The target was the bacterial spore germination immunoglobulin-like domain-containing protein from Sandaracinus amylolyticus.

Target sequence: MRGRTLLIAITCALTAAACGTTPTEMHAEGTQRVPAAKAEIDVEMEGTHRDVDVQVSDLPEPQSLGEDFSRYGVWMIPSGGAPQFVGFLRYQSDIEYGELETRAPLDPVEIVVTAERGEIGTEPSDVVVLRRRID

Starting antibody Fv, numbered sequentially along each chain: VH: QVQLQESGAEVMKPGASVKISCKATGYDQLYDHFEWVKQRPGHGLEWIGEIDTVTGLTYYNEKFKGKATFTADTSSNTAYMQLSSLTSEDSAVYYCARTDTHGEYWGQGTTLTVSS VL: DIELTQSPATLSVTPGDSVSLSCRASQSIKNKLHWYQQKSHESPRLLIKYASYRASGIPSRFSGSGSGTDFTLSINSVETEDFGMYFCQQRQGFSSTFGGGTKLEIK

All structures and outcomes here were computed, and none was measured.

The predicted outcome of heavy-chain Tyr31→Leu, in CDR-H1, was no real change in binding. Tyrosine had rested against target Arg71 and Phe88, whereas leucine found no steady partner. Heavy-chain Asp32 gained a salt bridge to Arg71, which may have compensated. The starting design remained the running best.

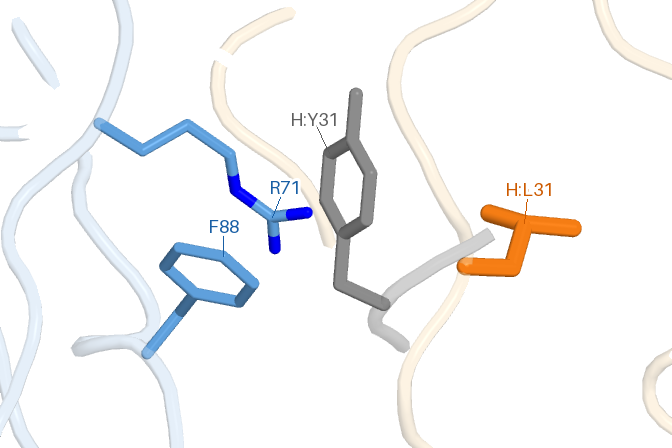
Heavy-chain Tyr31→Leu is shown with target Arg71 and Phe88, with the old side chain gray, the new one orange and target residues blue. Throughout, dashed lines are the polar contacts of just the one model drawn; the description keeps to bonds found in a majority of the models.

The heavy-chain Thr58→Leu design, altered in CDR-H2, was predicted to bind about as well as the running best. A backbone hydrogen bond to target Arg103 gave way to a glancing contact, so that bond seemed to matter little. The mutation was not kept.

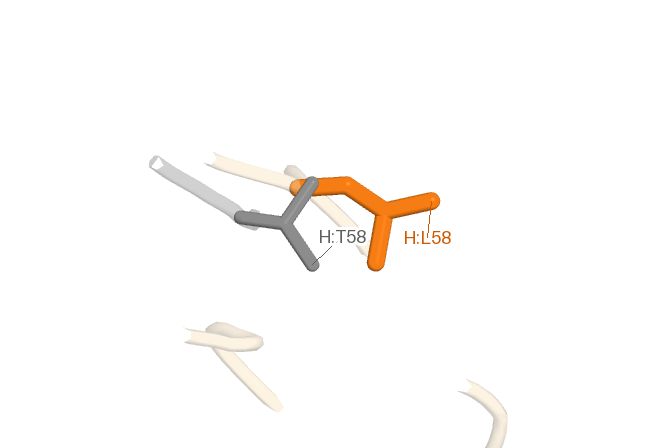
Heavy-chain Thr58→Leu is shown, with no target residue near enough to draw.

Heavy-chain His33→Glu / light-chain Lys32→Asn / light-chain Phe94→Met came out behind the running best in the prediction. Glu33 formed a salt bridge with target Arg90, and Met94 kept phenylalanine's partners. In CDR-L1, however, the short, neutral Asn32 lost lysine's salt bridge to target Glu99 and its hydrogen bonds to Gln55 and Tyr97. That was a plausible cause, though the three mutations could not be separated.

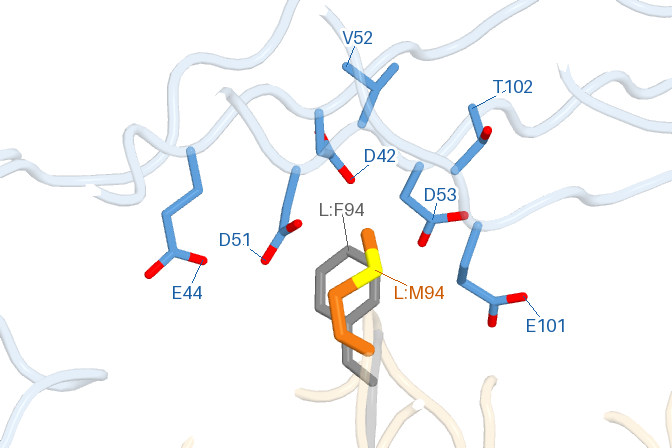
Light-chain Phe94→Met is shown with target Asp42, Glu44, Asp51, Val52, Asp53, Glu101 and Thr102.

With heavy-chain Thr55→Tyr, the complex was expected to form about as readily as before. This CDR-H2 threonine had only grazed target Val86 and Gly87, while the larger ring reached Phe85 and Ile120. The binder shifted and lost packing on target Arg90 and Thr102, perhaps cancelling the benefit.

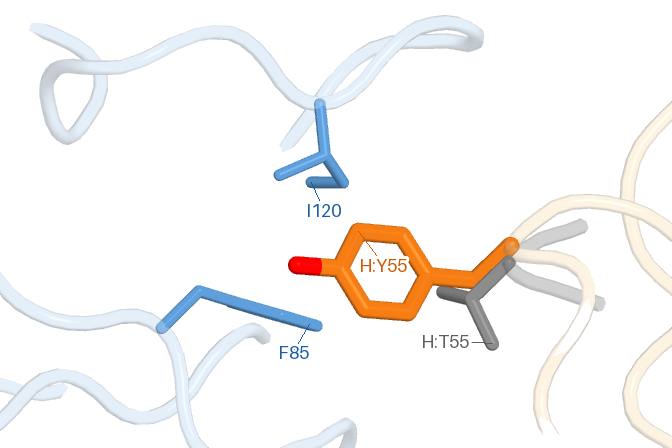
Heavy-chain Thr55→Tyr is shown with target Phe85 and Ile120, the old binder overlaid on the new pose.

Heavy-chain Asp52→Leu brought a predicted gain in binding and became the running best. Both side chains only brushed target Leu100 and Glu101, with leucine also skimming Arg90, so the benefit may have come from removing a negative charge near Glu101. Its CDR-H2 neighbours Val54 and Thr55 also settled against target Phe85 and Val86, and heavy-chain Thr99 against Gln92.

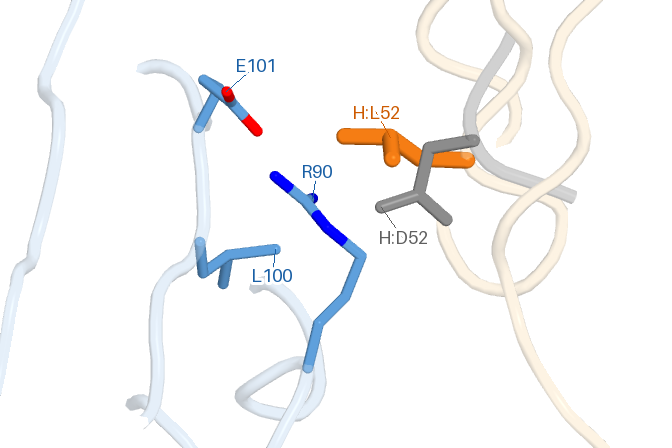
Heavy-chain Asp52→Leu is shown with target Arg90, Leu100 and Glu101.

On this new background, heavy-chain Tyr31→Leu was likely to bind about as well as the running best. Neither residue held a steady contact here, which fitted the indifference to ring or branched side chain. Tyrosine stayed.

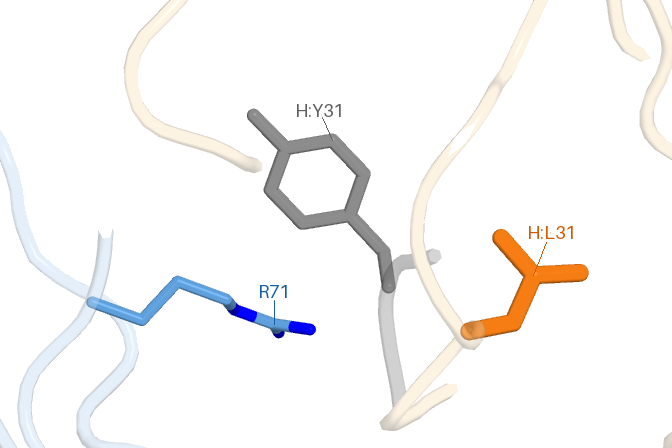
Heavy-chain Tyr31→Leu is shown with target Arg71.

Light-chain Gly93→Asn, in CDR-L3, was computed to finish level with the running best. Glycine had lain at the edge of target Asp53 and Glu101, and asparagine merely grazed Glu101. New salt bridges elsewhere, including light-chain Lys32 to target Asp53, brought no net advantage, and glycine stayed.

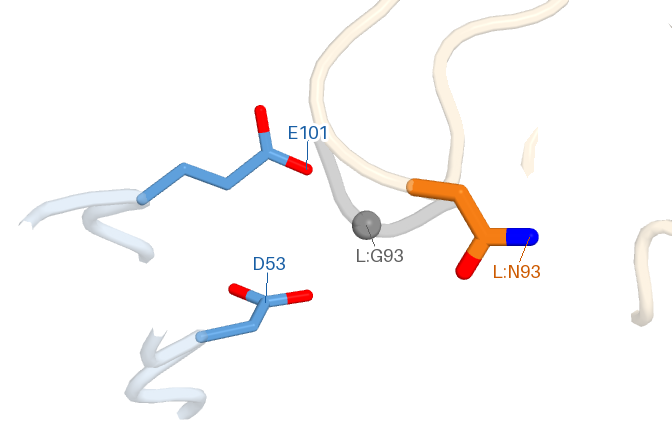
Light-chain Gly93→Asn is shown with target Asp53 and Glu101.

With heavy-chain Tyr31→Leu / His33→Tyr / Thr101→Pro, the complex was predicted to form less readily. Leu31 again had no steady partner, and Tyr33 lay against target Arg90 as histidine had. In CDR-H3, proline, which lacks an amide hydrogen, replaced a backbone hydrogen bond to target Tyr91 with packing on Gln92. Light-chain Lys30 also lost its salt bridge to target Glu25. No single mutation could be blamed.

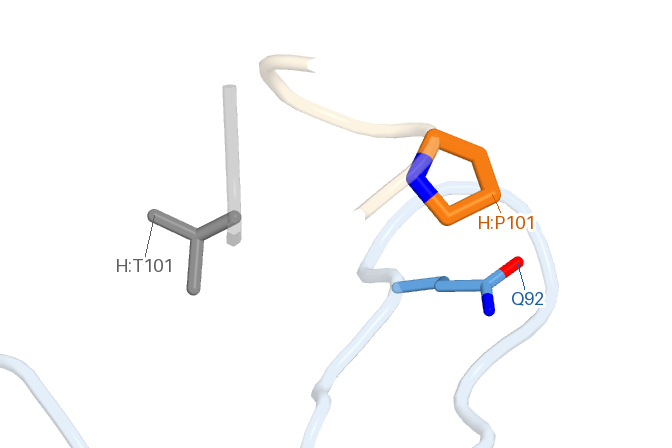
Heavy-chain Thr101→Pro is shown with target Gln92, the old binder overlaid on the new pose.

Heavy-chain Thr99→Ile made no real difference to modelled binding. This CDR-H3 position gave up its packing on target Gln92 and only skimmed Arg90, suggesting that the Gln92 contact was dispensable. Threonine stayed.

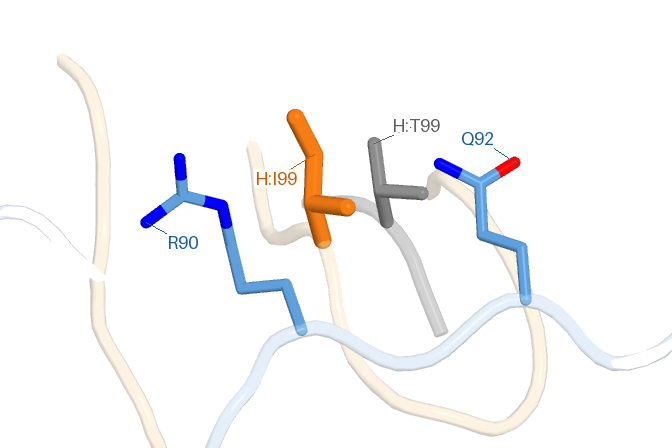
Heavy-chain Thr99→Ile is shown with target Arg90 and Gln92.

The heavy-chain His33→Tyr / heavy-chain Thr101→Pro / light-chain Lys32→Arg design was predicted to bind more avidly, and became the running best. Tyr33 kept the Arg90 contact, while Pro101 made only light contact with target Tyr91 through Ser93. Lysine had bridged to target Glu99 alone, but arginine's broad guanidinium group reached Asp53, Glu99 and Glu101, keeping the hydrogen bond to Gln55 though not to Tyr97. Since both heavy-chain mutations had appeared in a poorer design, arginine against these acidic strands was the likeliest contributor, but it was never tried alone.

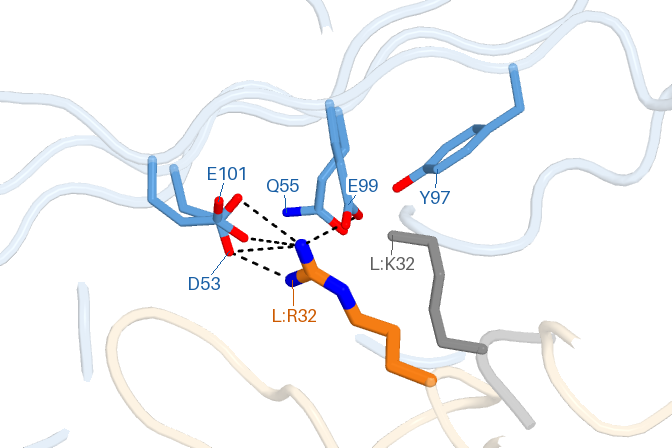
Light-chain Lys32→Arg is shown with target Asp53, Gln55, Tyr97, Glu99 and Glu101.

Heavy-chain Asp32→Asn / light-chain Arg91→Met / light-chain Phe94→Trp was computed to fall behind the running best. Asn32 lost a salt bridge to target Arg71 and packing on Phe88. Met91 relieved a like-charge approach to target Arg90 but surrendered a salt bridge to Glu101. Trp94 covered more surface and hydrogen-bonded to the backbone of target Val52. Together, the lost charge pairs appeared to outweigh the added packing.

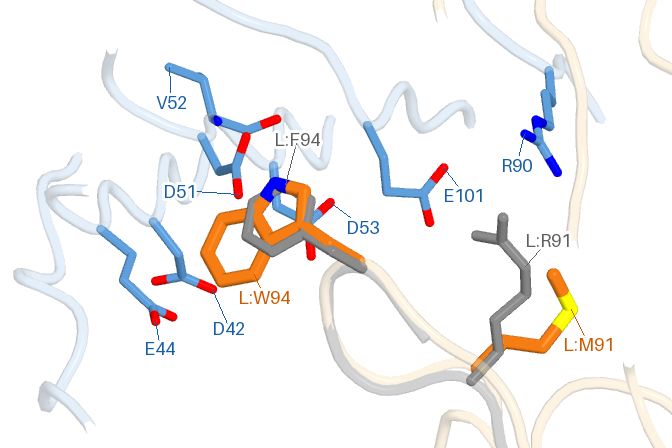
Light-chain Phe94→Trp and Arg91→Met are shown with target Asp42, Glu44, Asp51, Val52, Asp53, Arg90 and Glu101.

With light-chain Lys30→Leu, the complex was expected to form far less readily. This CDR-L1 lysine had paired with target Glu40 and Asp42, whereas leucine made no steady contact. Nearby light-chain Arg32 also lost its bonds to target Gln55 and Glu101. This single mutation suggested that the positive charge helped anchor the whole loop on the acidic surface.

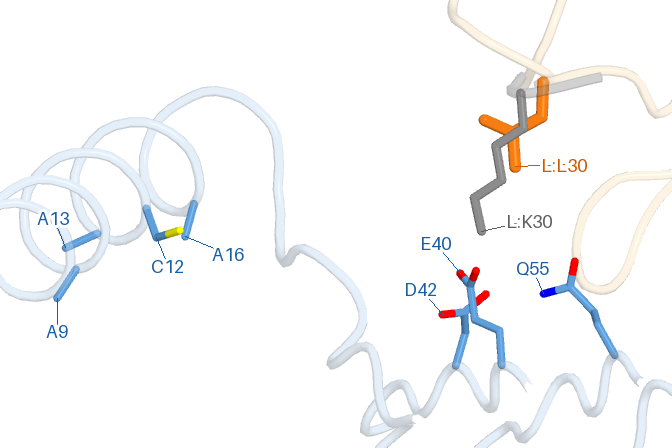
Light-chain Lys30→Leu is shown with target Ala9, Cys12, Ala13, Ala16, Glu40, Asp42 and Gln55.

The predicted outcome of light-chain Tyr50→Ser was a loss of binding. The CDR-L2 ring had covered target Ile95, in a helix, and Tyr97, in a strand, while hydrogen-bonding to Glu99. Serine hardly reached even Ile95. It kept a hydroxyl but apparently lacked the length and surface for either job.

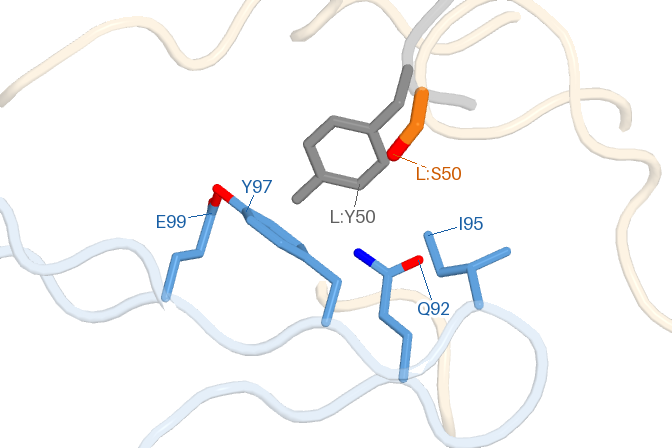
Light-chain Tyr50→Ser is shown with target Gln92, Ile95, Tyr97 and Glu99.

The light-chain Phe94→Arg design was likely to bind about as well as the running best. Phenylalanine had lain across target Glu44, Asp51 through Asp53, and Glu101. Arginine paired with none of those acids and sat against the like-charged Arg103. The binder shifted, bringing heavy-chain Tyr31 onto target Gly118 and Glu119, which may have offset the loss. Phenylalanine stayed.

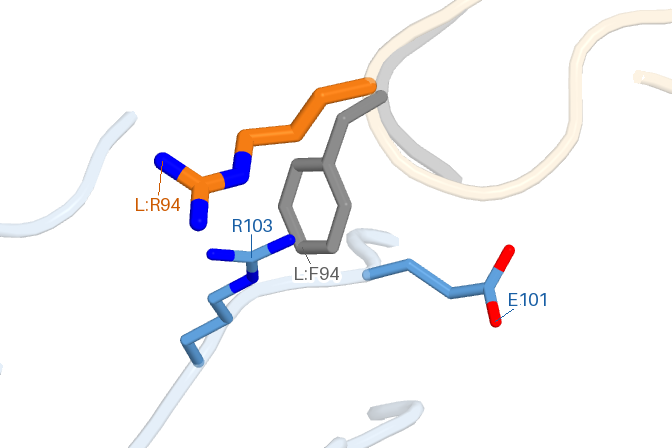
Light-chain Phe94→Arg is shown with target Glu101 and Arg103, the old binder overlaid on the new pose.

Heavy-chain Asp100→Val / light-chain Asn31→Tyr / light-chain Phe94→Lys came out behind the running best in the prediction. Val100, like aspartate, stayed at the margin of the interface, and Tyr31 gained packing and a hydrogen bond with target Tyr97. Lys94 lost phenylalanine's contacts and approached target Arg103 as the pose moved. Arginine had been tolerated in a similar spot, so repulsion alone did not explain the result.

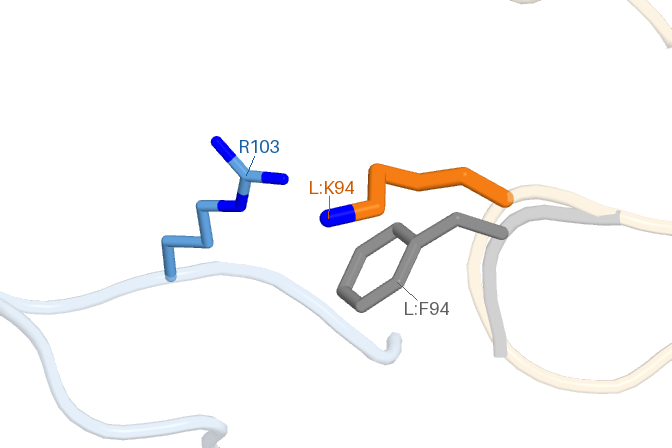
Light-chain Phe94→Lys is shown with target Arg103, the old binder overlaid on the new pose.

With heavy-chain Leu57→Lys, the complex was predicted to form more readily, and this became the running best. The CDR-H2 leucine had rested on target Thr102 and Arg103, but lysine had no steady partner. The binder moved: heavy-chain Tyr31 met the target's Gly118–Glu119 loop, Asp32 packed against Arg71, and Glu50 left the like-charged Glu101. Any benefit therefore seemed indirect, and since similar shifts had occurred without a gain, the contacts did not fully explain it.

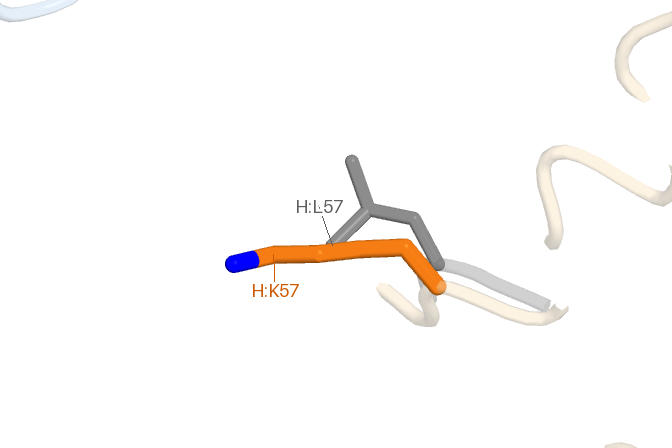
Heavy-chain Leu57→Lys is shown with the old binder overlaid on the new pose and no target residue near enough to draw.

Heavy-chain Pro101→Leu left predicted binding essentially unchanged. In the shifted pose, proline packed on target Tyr91 and hydrogen-bonded through its backbone to Ser93. Leucine preserved these contacts and added packing on Glu61 and Ser93, suggesting that the backbone mattered more here than extra bulk. Proline stayed.

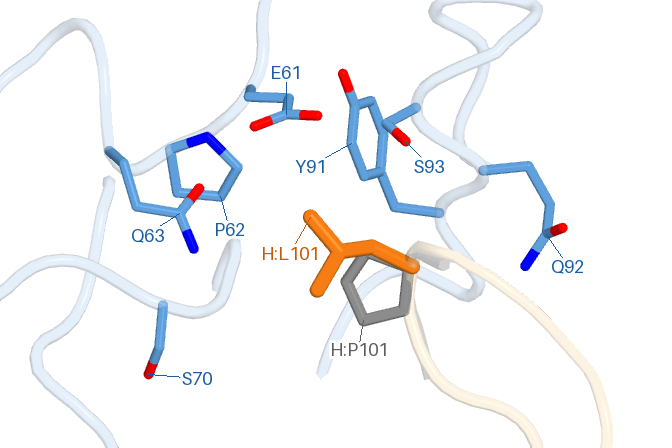
Heavy-chain Pro101→Leu is shown with target Glu61, Pro62, Gln63, Ser70, Tyr91, Gln92 and Ser93.

The best design overall carried heavy-chain His33→Tyr / Asp52→Leu / Leu57→Lys / Thr101→Pro and light-chain Lys32→Arg. It was predicted to bind far better than the start, with a confidently modelled interface.

Final sequence: VH: QVQLQESGAEVMKPGASVKISCKATGYDQLYDYFEWVKQRPGHGLEWIGEILTVTGKTYYNEKFKGKATFTADTSSNTAYMQLSSLTSEDSAVYYCARTDPHGEYWGQGTTLTVSS VL: DIELTQSPATLSVTPGDSVSLSCRASQSIKNRLHWYQQKSHESPRLLIKYASYRASGIPSRFSGSGSGTDFTLSINSVETEDFGMYFCQQRQGFSSTFGGGTKLEIK

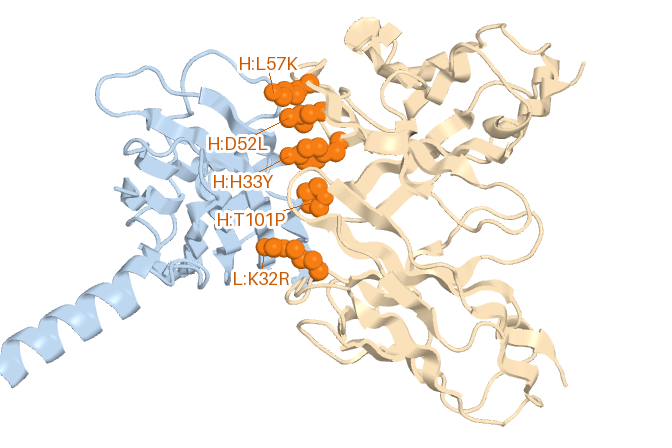
The final complex is shown with the target pale blue, the binder pale orange and the side chains that differ from the start as orange spheres.

For this target, the predictions favored long, positive side chains at light-chain positions 30 and 32, facing target Asp42, Asp53 and Glu99. They also favored a large aromatic at light-chain 50, covering target Ile95 and Tyr97, with light-chain Lys49 alongside pairing with Asp94. Positions 30 and 50 had the firmest support, since each was mutated alone.

On the heavy chain, the favored design set acidic Asp32 and Glu50 against target Arg71 and Arg90. Tyr33, Leu52, Val54 and Thr55 covered the hydrophobic patch around target Phe85, Phe88 and Ile120, and the backbone at position 101 bonded to Ser93. Leucine was preferred to aspartate at heavy-chain 52, and lysine to leucine at 57, the latter apparently through the pose.

The predictions argued against removing the CDR-L1 charges or shrinking light-chain Tyr50 and, less certainly, against giving up salt bridges for bulk. Larger side chains at heavy-chain 55, 58, 99 and 101 or light-chain 93 brought no predicted benefit on their own.